User: What is the starting design, and how does it sit on its target?

Reply: It is a 69-residue minibinder against a CdiA toxin EC869-like domain-containing protein from Gluconobacter. All structures and binding effects here are model predictions, not experimental findings.

Target: MTLSGKPVDPKYQNGIQWWSKGGGIKTQGEPYEIWVANKLQPDGYIWLADYKNNWKAFDQWNATSGDAVSDKTLDMQATTYANPNRVEARIVTNVEQMLRYQSGGGEIIDPSVAQAKGIPASLQFSKGDIDTYTLSLGVPREPTEGQWEALCKAYQFAKERVAEESLEQKRPLSINFDITDIA

Starting binder: DFRLLSRAWRRQRRWFRRDGFSDDDIREQLAVFLVIMRAGDDDDFDDDDYRRAFDNNDFLQRLFDLLLR

The predicted pose of the binder on its target:
Amino acid sequence: MTLSGKPVDPKYQNGIQWWSKGGGIKTQGEPYEIWVANKLQPDGYIWLADYKNNWKAFDQWNATSGDAVSDKTLDMQATTYANPNRVEARIVTNVEQMLRYQSGGGEIIDPSVAQAKGIPASLQFSKGDIDTYTLSLGVPREPTEGQWEALCKAYQFAKERVAEESLEQKRPLSINFDITDIA
Amino acid sequence: DFRLLSRAWRRQRRWFRRDGFSDDDIREQLAVFLVIMRAGDDDDFDDDDYRRAFDNNDFLQRLFDLLLR
Repeated sequence: MTLSGKPVDPKYQNGIQWWSKGGGIKTQGEPYEIWVANKLQPDGYIWLADYKNNWKAFDQWNATSGDAVSDKTLDMQATTYANPNRVEARIVTNVEQMLRYQSGGGEIIDPSVAQAKGIPASLQFSKGDIDTYTLSLGVPREPTEGQWEALCKAYQFAKERVAEESLEQKRPLSINFDITDIA
Repeated sequence: DFRLLSRAWRRQRRWFRRDGFSDDDIREQLAVFLVIMRAGDDDDFDDDDYRRAFDNNDFLQRLFDLLLR
């Protein structure tokens, strides 16, 4: 996917109640994560929460493609995000959070504990296993022109950061933003 | 841990300055950054929610002072 300004057509709308519309912690981010998990499962992605709670940074992983997916929602209807700088800053911070990932969802899983819990070794990936970082962003409606510009600026930051990381690791790395209008 | 966090913040601060963020906006975003990086993000939170979490955390306020230089 590219940042060419083509929002992804929403596939799922029910079950999400946005914070600015009276929602809360359980009605926005969690339903979106479940929707993404179901959407990605046929393509070989593993939903990490199925195997261990509290994975840091990422929600889905594809060991074949090396794609680590972070699911985020951003209620751009909230008055805070009428300022496009707040949109840009939030996404920039989320990108940095993904790039801080080191291993095992933020902690190293002892192999004997992983075996006892039935956690497959293929789910234990480190920074060096990631070829593609994917931000899967759910929004309640098509971003305004200013909000879309802010997302594009954040994408430029992400590309620069991943290029730096690619040089440091001496291998090609990619970043994708997948934006879904799920109003 | 602090050295990595400081490097990440300085990178973001430099980016925000290039985009014309005011010093007040940058200070606000440092508070949000610290909450997200330490506690993880909460998709249901806006910046005001993160600011309240920051205001209630003495450790993050110390980090804020160290990084604000």

The binder's first two helices lie along the target helix running through Glu88, Val92 and Glu96, while an acidic binder loop reaches target Lys72 and Tyr81. Below, swapped residues are the binder's and their contact partners are the target's.

User: Ala8, in the first helix, rests against Glu96. Does Ala8→Ser help or hurt?

Reply: It is predicted to hurt badly. No reliable bound arrangement emerges, so contacts cannot explain why.

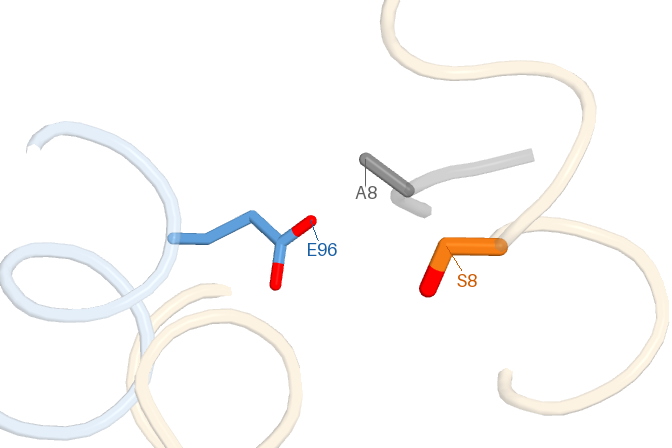
Ala8→Ser overlaid on the starting pose near Glu96, with the old side chain gray, the new one orange and target residues blue. Only one of the repeated predictions is pictured each time, with dashes for its possible hydrogen bonds; the text follows the consensus of the predictions, so the two can differ.

User: Loop residue Asp43 touches Gly29 and Lys72 and makes a backbone hydrogen bond to Gln28. Will Asp43→Gly strengthen binding?

Reply: No, predicted binding is far weaker, with no dependable pose. Glycine removes a negative charge near Lys72 and may loosen the loop.

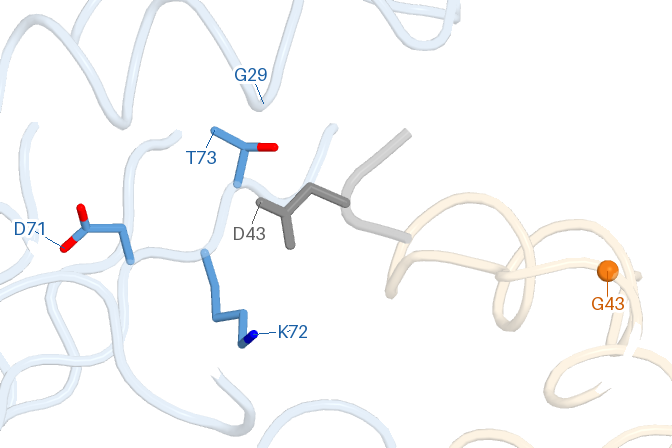
Asp43→Gly overlaid on the starting pose near Gly29, Asp71, Lys72 and Thr73.

User: Phe21 lies against Asn85 and Glu88, Phe45's backbone bonds to Arg90, and Asp49 grazes Trp19. Will Phe21→Tyr, Phe45→Asp and Asp49→Ser together bind worse?

Reply: Yes, worse in the model. Tyr21 adds hydrogen bonds to Asn85 and Glu88, but Asp45 shifts to Ile25, Ser49 has no lasting partner, and binder Asp43 loses its original contacts. That loop disturbance may outweigh the gains.

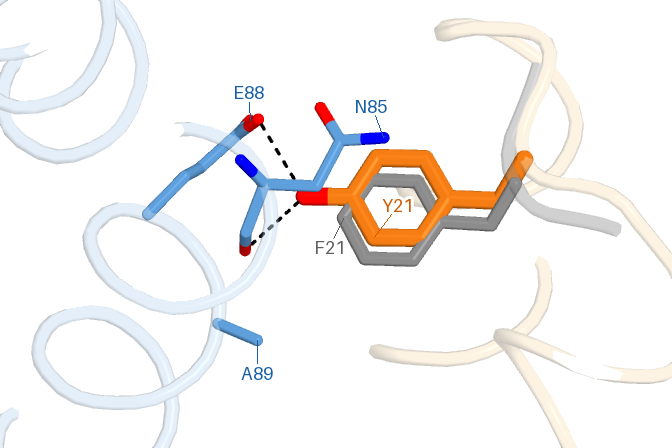
Phe21→Tyr beside Asn85, Glu88 and Ala89.

User: Arg38, in the second helix, has no lasting target contact. Is Arg38→Val harmful or helpful?

Reply: Very helpful, the model predicts, and this variant becomes the baseline. Val38 has no partner either, but binder Asp43 gains a salt bridge to Lys72, Arg11 reaches Phe157 and Ile36 reaches Gln97. The effect is presumably indirect.

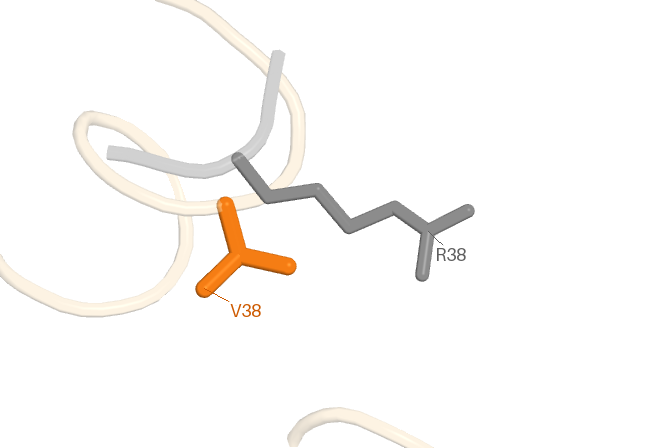
Arg38→Val, with no target residue close enough to draw.

User: Asp19 forms a salt bridge with Lys153 but sits near negative Glu88. Does Asp19→Gln help or hurt?

Reply: Neither, by prediction, so the baseline stays. Gln19 only brushes both residues; losing an attraction and a repulsion may cancel out.

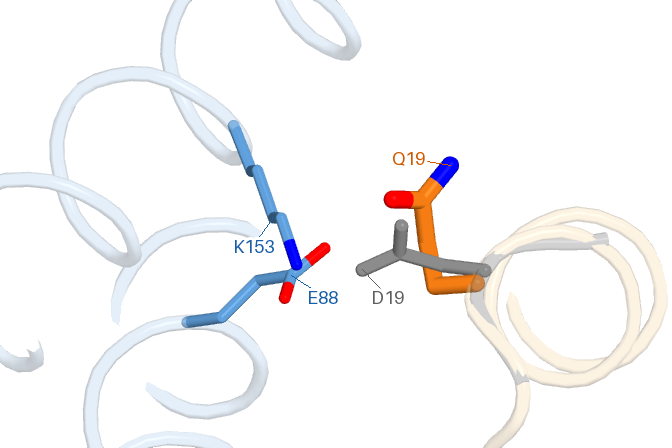
Asp19→Gln near Glu88 and Lys153.

User: Leu5 grazes Arg100, Glu28 pairs with Arg86, and Asp46 touches Ala78, Thr80 and Tyr81. Will Leu5→Tyr, Glu28→Met and Asp46→Glu tighten binding?

Reply: No, expected binding is about as strong. Tyr5 settles against Arg100, Met28 touches Arg86 without a salt bridge, and Glu46 keeps Ala78 and Tyr81. Gains and losses may balance; none is carried forward.

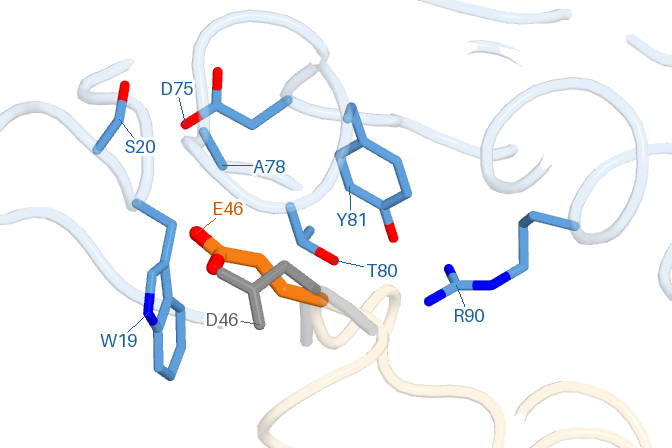
Asp46→Glu near Trp19, Ala78, Thr80, Tyr81 and Arg90.

User: Gln12 fits against Val92 and Glu96 and hydrogen-bonds to Thr93. Is Gln12→Val going to bind worse?

Reply: Yes, far worse by prediction, with no trustworthy placement. Valine is shorter and cannot make that side-chain hydrogen bond, which probably matters here.

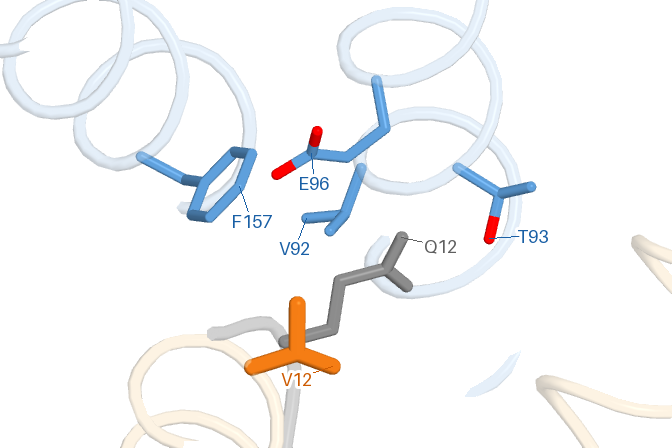
Gln12→Val overlaid on the baseline pose near Val92, Thr93, Glu96 and Phe157.

User: What about combining Gln12→Val, Asp19→Gln and Asp43→Gly, at the contacts with Thr93, Lys153 and Lys72: harmful or helpful?

Reply: Very harmful in the model, again without a settled pose. That fits the separate setbacks at positions 12 and 43.

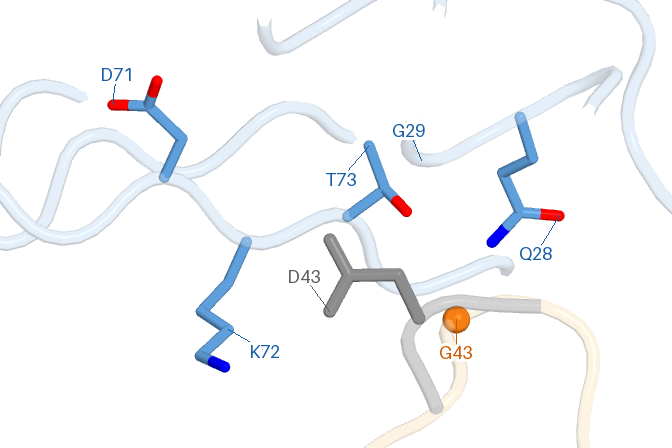
Asp43→Gly overlaid on the baseline pose near Gln28, Gly29, Lys72 and Thr73.

User: Arg11 forms salt bridges with Glu96 and Glu164, Phe21 covers Asn85 and Glu88, and Asp47 bonds to Tyr81 and Arg90. Do Arg11→Gln, Phe21→Leu and Asp47→Gly help or hurt?

Reply: They are predicted to hurt greatly. Gln11 and Gly47 only skim the target, and Leu21 keeps just Asn85. Several patches thin out together, so blame cannot be assigned.

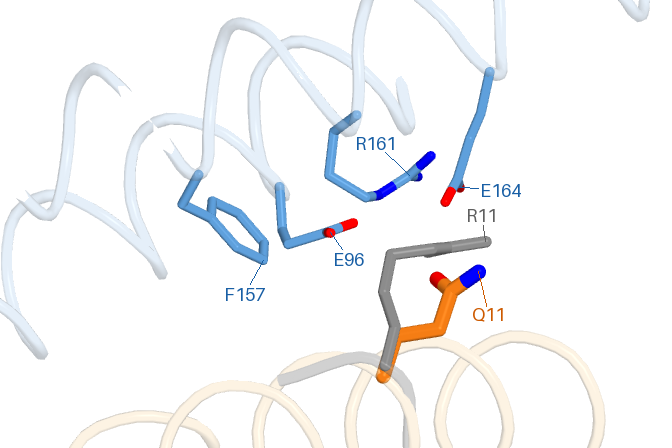
Arg11→Gln near Glu96, Phe157, Arg161 and Glu164.

User: Trp15 hydrogen-bonds to Glu88 and leans on Gln156 and Phe157. Will Trp15→Leu engage the target more strongly?

Reply: No, much less strongly in the model. Leu15 touches Val92 and Phe157 but loses Glu88 and Gln156, and binder Arg18 loses its salt bridge to Glu160. The site appears to need tryptophan's broad ring and NH donor.

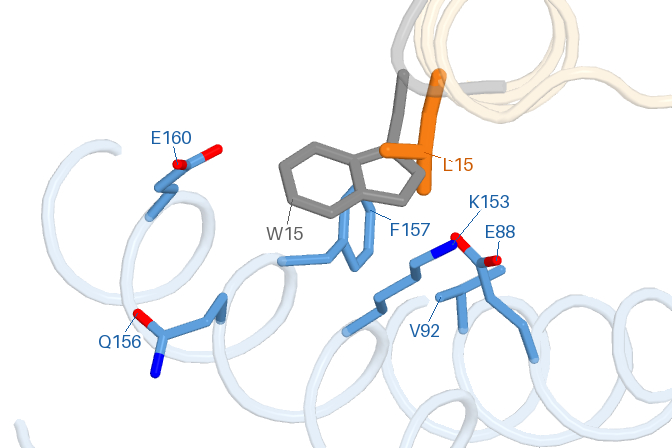
Trp15→Leu among Glu88, Val92, Gln156, Phe157 and Glu160.

User: Phe21 lies in the loop after the first helix, against Asn85 and Glu88. Does Phe21→Thr alone bind worse?

Reply: Yes, predicted binding is far worse. Thr21 scarcely reaches Asn85, suggesting it is too small to cover the surface the ring occupied.

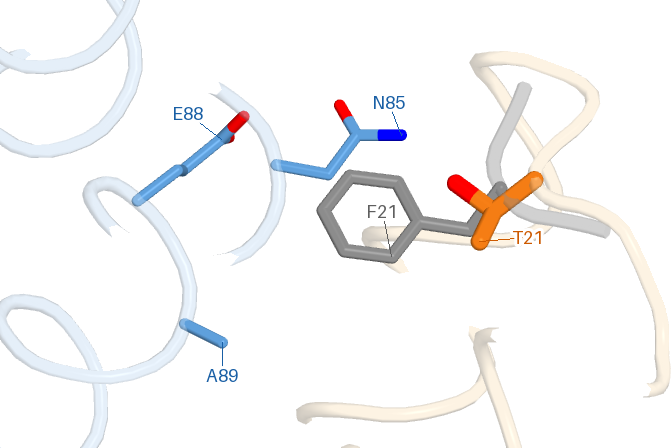
Phe21→Thr beside Asn85, Glu88 and Ala89.

User: Met37 spans Thr93, Glu96, Gln97 and Arg100, Asp46 touches the Tyr81 patch, and Tyr50 rests on Arg90. Are Met37→Ile, Asp46→Ser and Tyr50→Pro harmful or helpful?

Reply: Harmful, by prediction. Ile37 keeps the same partners, while Ser46 moves to Trp19 and Pro50 to Thr80. Proline may disturb the third helix, though this variant doesn't isolate it.

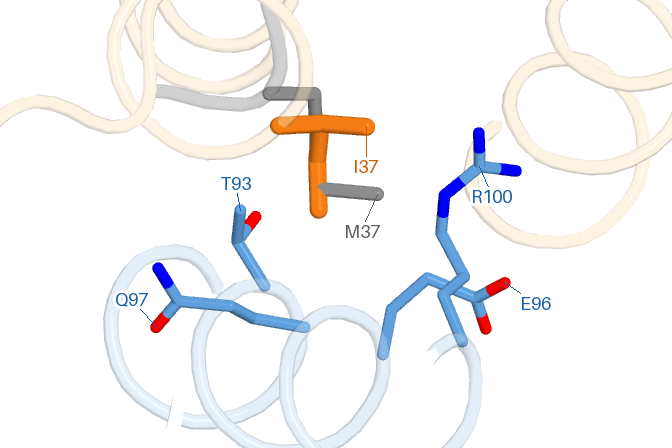
Met37→Ile against Thr93, Glu96, Gln97 and Arg100.

User: Ala8 now just grazes Glu96, Asp46 touches Ala78, Thr80 and Tyr81, and Asp55 has no lasting partner. Do Ala8→Ser, Asp46→Thr and Asp55→Glu help or hurt?

Reply: They help in the model, and join Val38 in the new baseline. Ser8 hydrogen-bonds to Glu96, Thr46 nestles against Trp19 and Tyr81, and Glu55 stays unengaged. The credit cannot be divided, and Ser8 fared badly alone in the starting design, so its effect seems to depend on context.

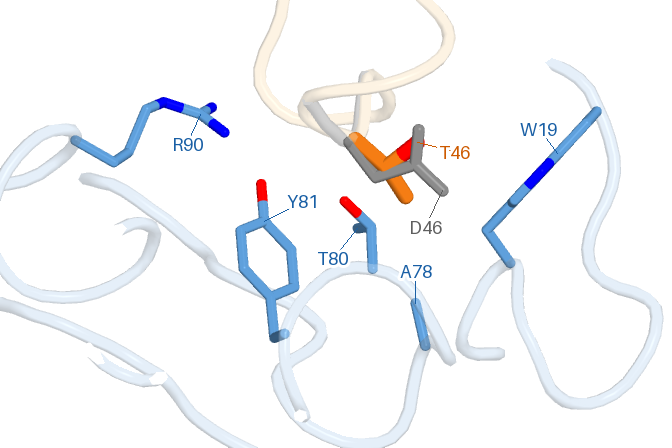
Asp46→Thr near Trp19, Ala78, Thr80, Tyr81 and Arg90.

User: Ala31, in the second helix, makes no sustained target contact. Will Ala31→Ile strengthen binding?

Reply: No, it is predicted to weaken it. Ile31 has no partner either, but binder Asp19 and Glu28 lose their salt bridges to Lys153 and Arg86, despite new hydrogen bonds from binder Gln29. The extra bulk may shift the helices.

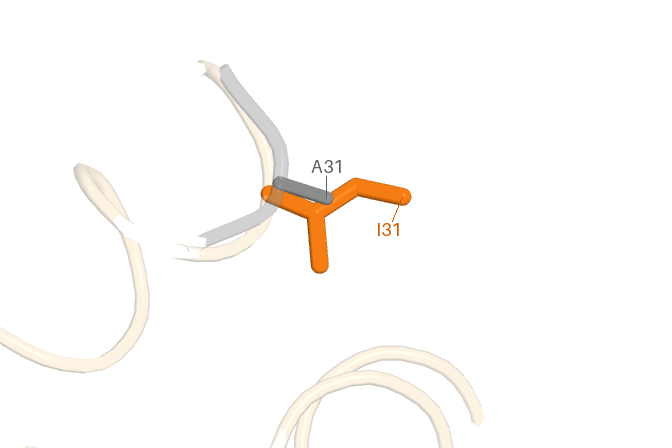
Ala31→Ile, with no target residue close enough to draw.

User: Arg11 pairs with Glu96 and Glu164 and touches Phe157 and Arg161. Is Arg11→Ala going to bind worse?

Reply: No, about equally in the model, and Arg11 stays. Ala11 touches only Arg161. Perhaps relieving repulsion from that arginine offsets the lost salt bridges.

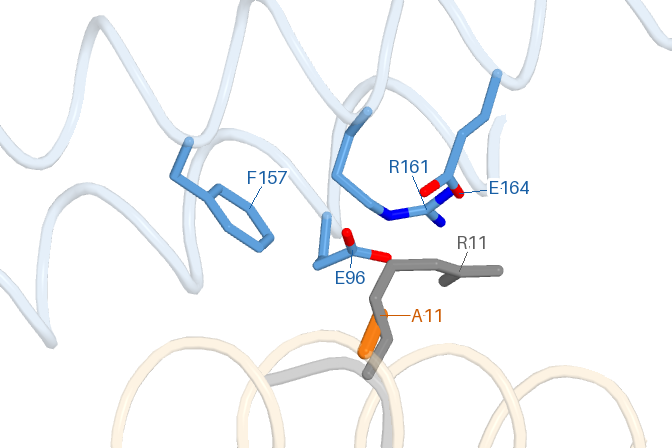
Arg11→Ala near Glu96, Phe157, Arg161 and Glu164.

User: Phe21 covers Asn85 and Glu88, Asp47 hydrogen-bonds to Tyr81, and Asp48 brushes Thr80. Are Phe21→Tyr, Asp47→Trp and Asp48→Ala harmful or helpful?

Reply: Very harmful, the model predicts. Tyr21 again adds hydrogen bonds, but Trp47 trades its bonds to Tyr81 for contact with Thr80, Tyr81 and Arg86, and Ala48 disengages. Binder Asp43 loses backbone bonds too, so a displaced loop is one possible cause.

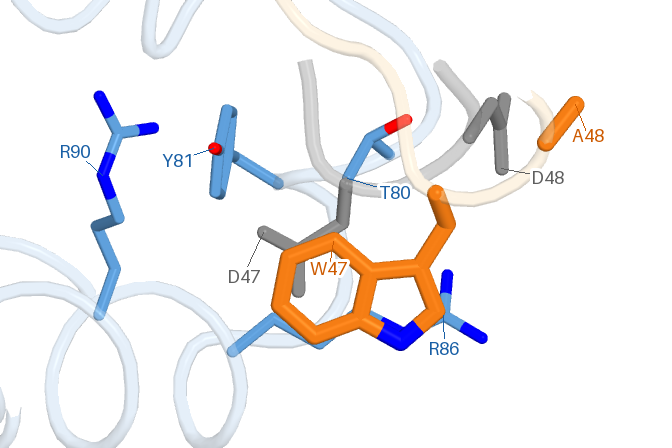
Asp47→Trp and Asp48→Ala near Thr80, Tyr81, Arg86 and Arg90.

User: Phe45 bonds to Arg90 through its backbone. Does Phe45→Leu help or hurt?

Reply: Neither, by prediction, so Phe45 stays. Leu45 only skims Tyr81 and Arg90, while binder Asp41 gains a salt bridge to Arg90. The ring seems dispensable.

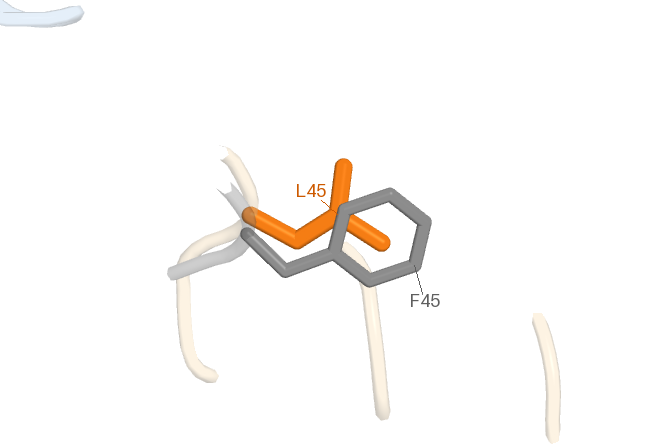
Phe45→Leu, with no target residue close enough to draw.

User: Met37 lies across Thr93, Glu96, Gln97 and Arg100, with a backbone bond to Arg100. Will Met37→Trp engage more strongly?

Reply: No, about as strongly in the model. Trp37 keeps only Arg100, while binder Asp25 and Asp48 gain hydrogen bonds to Asn83 and Thr80, possibly compensating. The baseline stays.

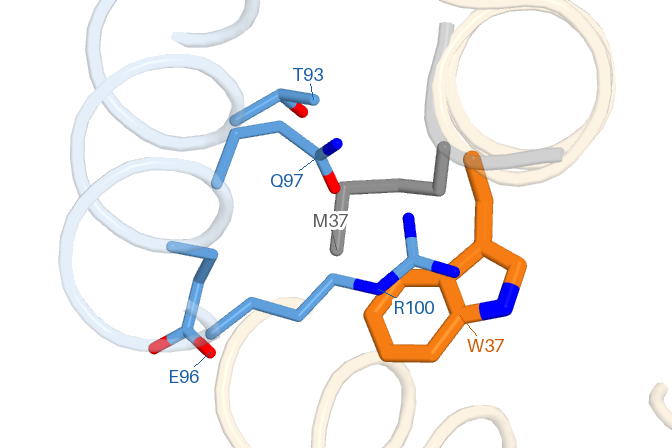
Met37→Trp near Thr93, Glu96, Gln97 and Arg100.

User: Which design comes out best, and what does this target want?

Reply: The best carries Arg38→Val, Ala8→Ser, Asp46→Thr and Asp55→Glu. It is predicted to bind far better than the start, with a confidently modelled interface.

Final binder: DFRLLSRSWRRQRRWFRRDGFSDDDIREQLAVFLVIMVAGDDDDFTDDDYRRAFENNDFLQRLFDLLLR

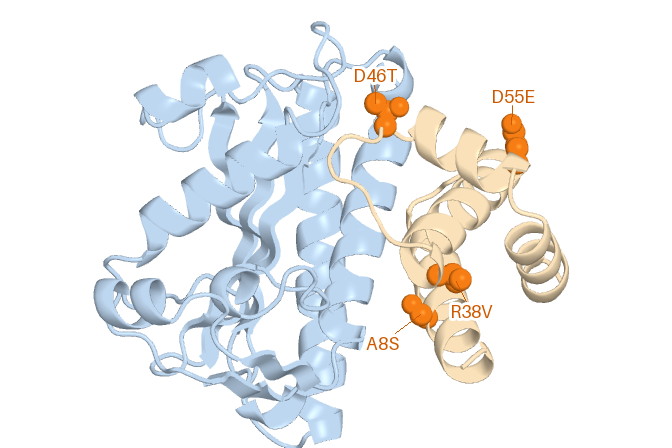
The final complex, with the target pale blue, the binder pale orange and changed side chains as orange spheres.

The predictions favor polar Gln12 reaching target Thr93, large Trp15 between target Glu88 and Phe157, and Phe21 covering target Asn85 and Glu88. In the acidic loop, they favor Asp43 beside target Lys72. Asp47 bonded to target Tyr81 looks worth keeping, though it changes only alongside other swaps. Off the contact surface, they favor valine over arginine at binder position 38 and alanine over isoleucine at 31. Ser8, Thr46 and Glu55 are supported only as a set.

Binder positions 11, 19, 37 and 45 tolerate some change without predicted gain. The predictions argue against shrinking residues 12, 15 or 21, putting glycine at 43, or assuming that extra hydrogen bonds mean a better design.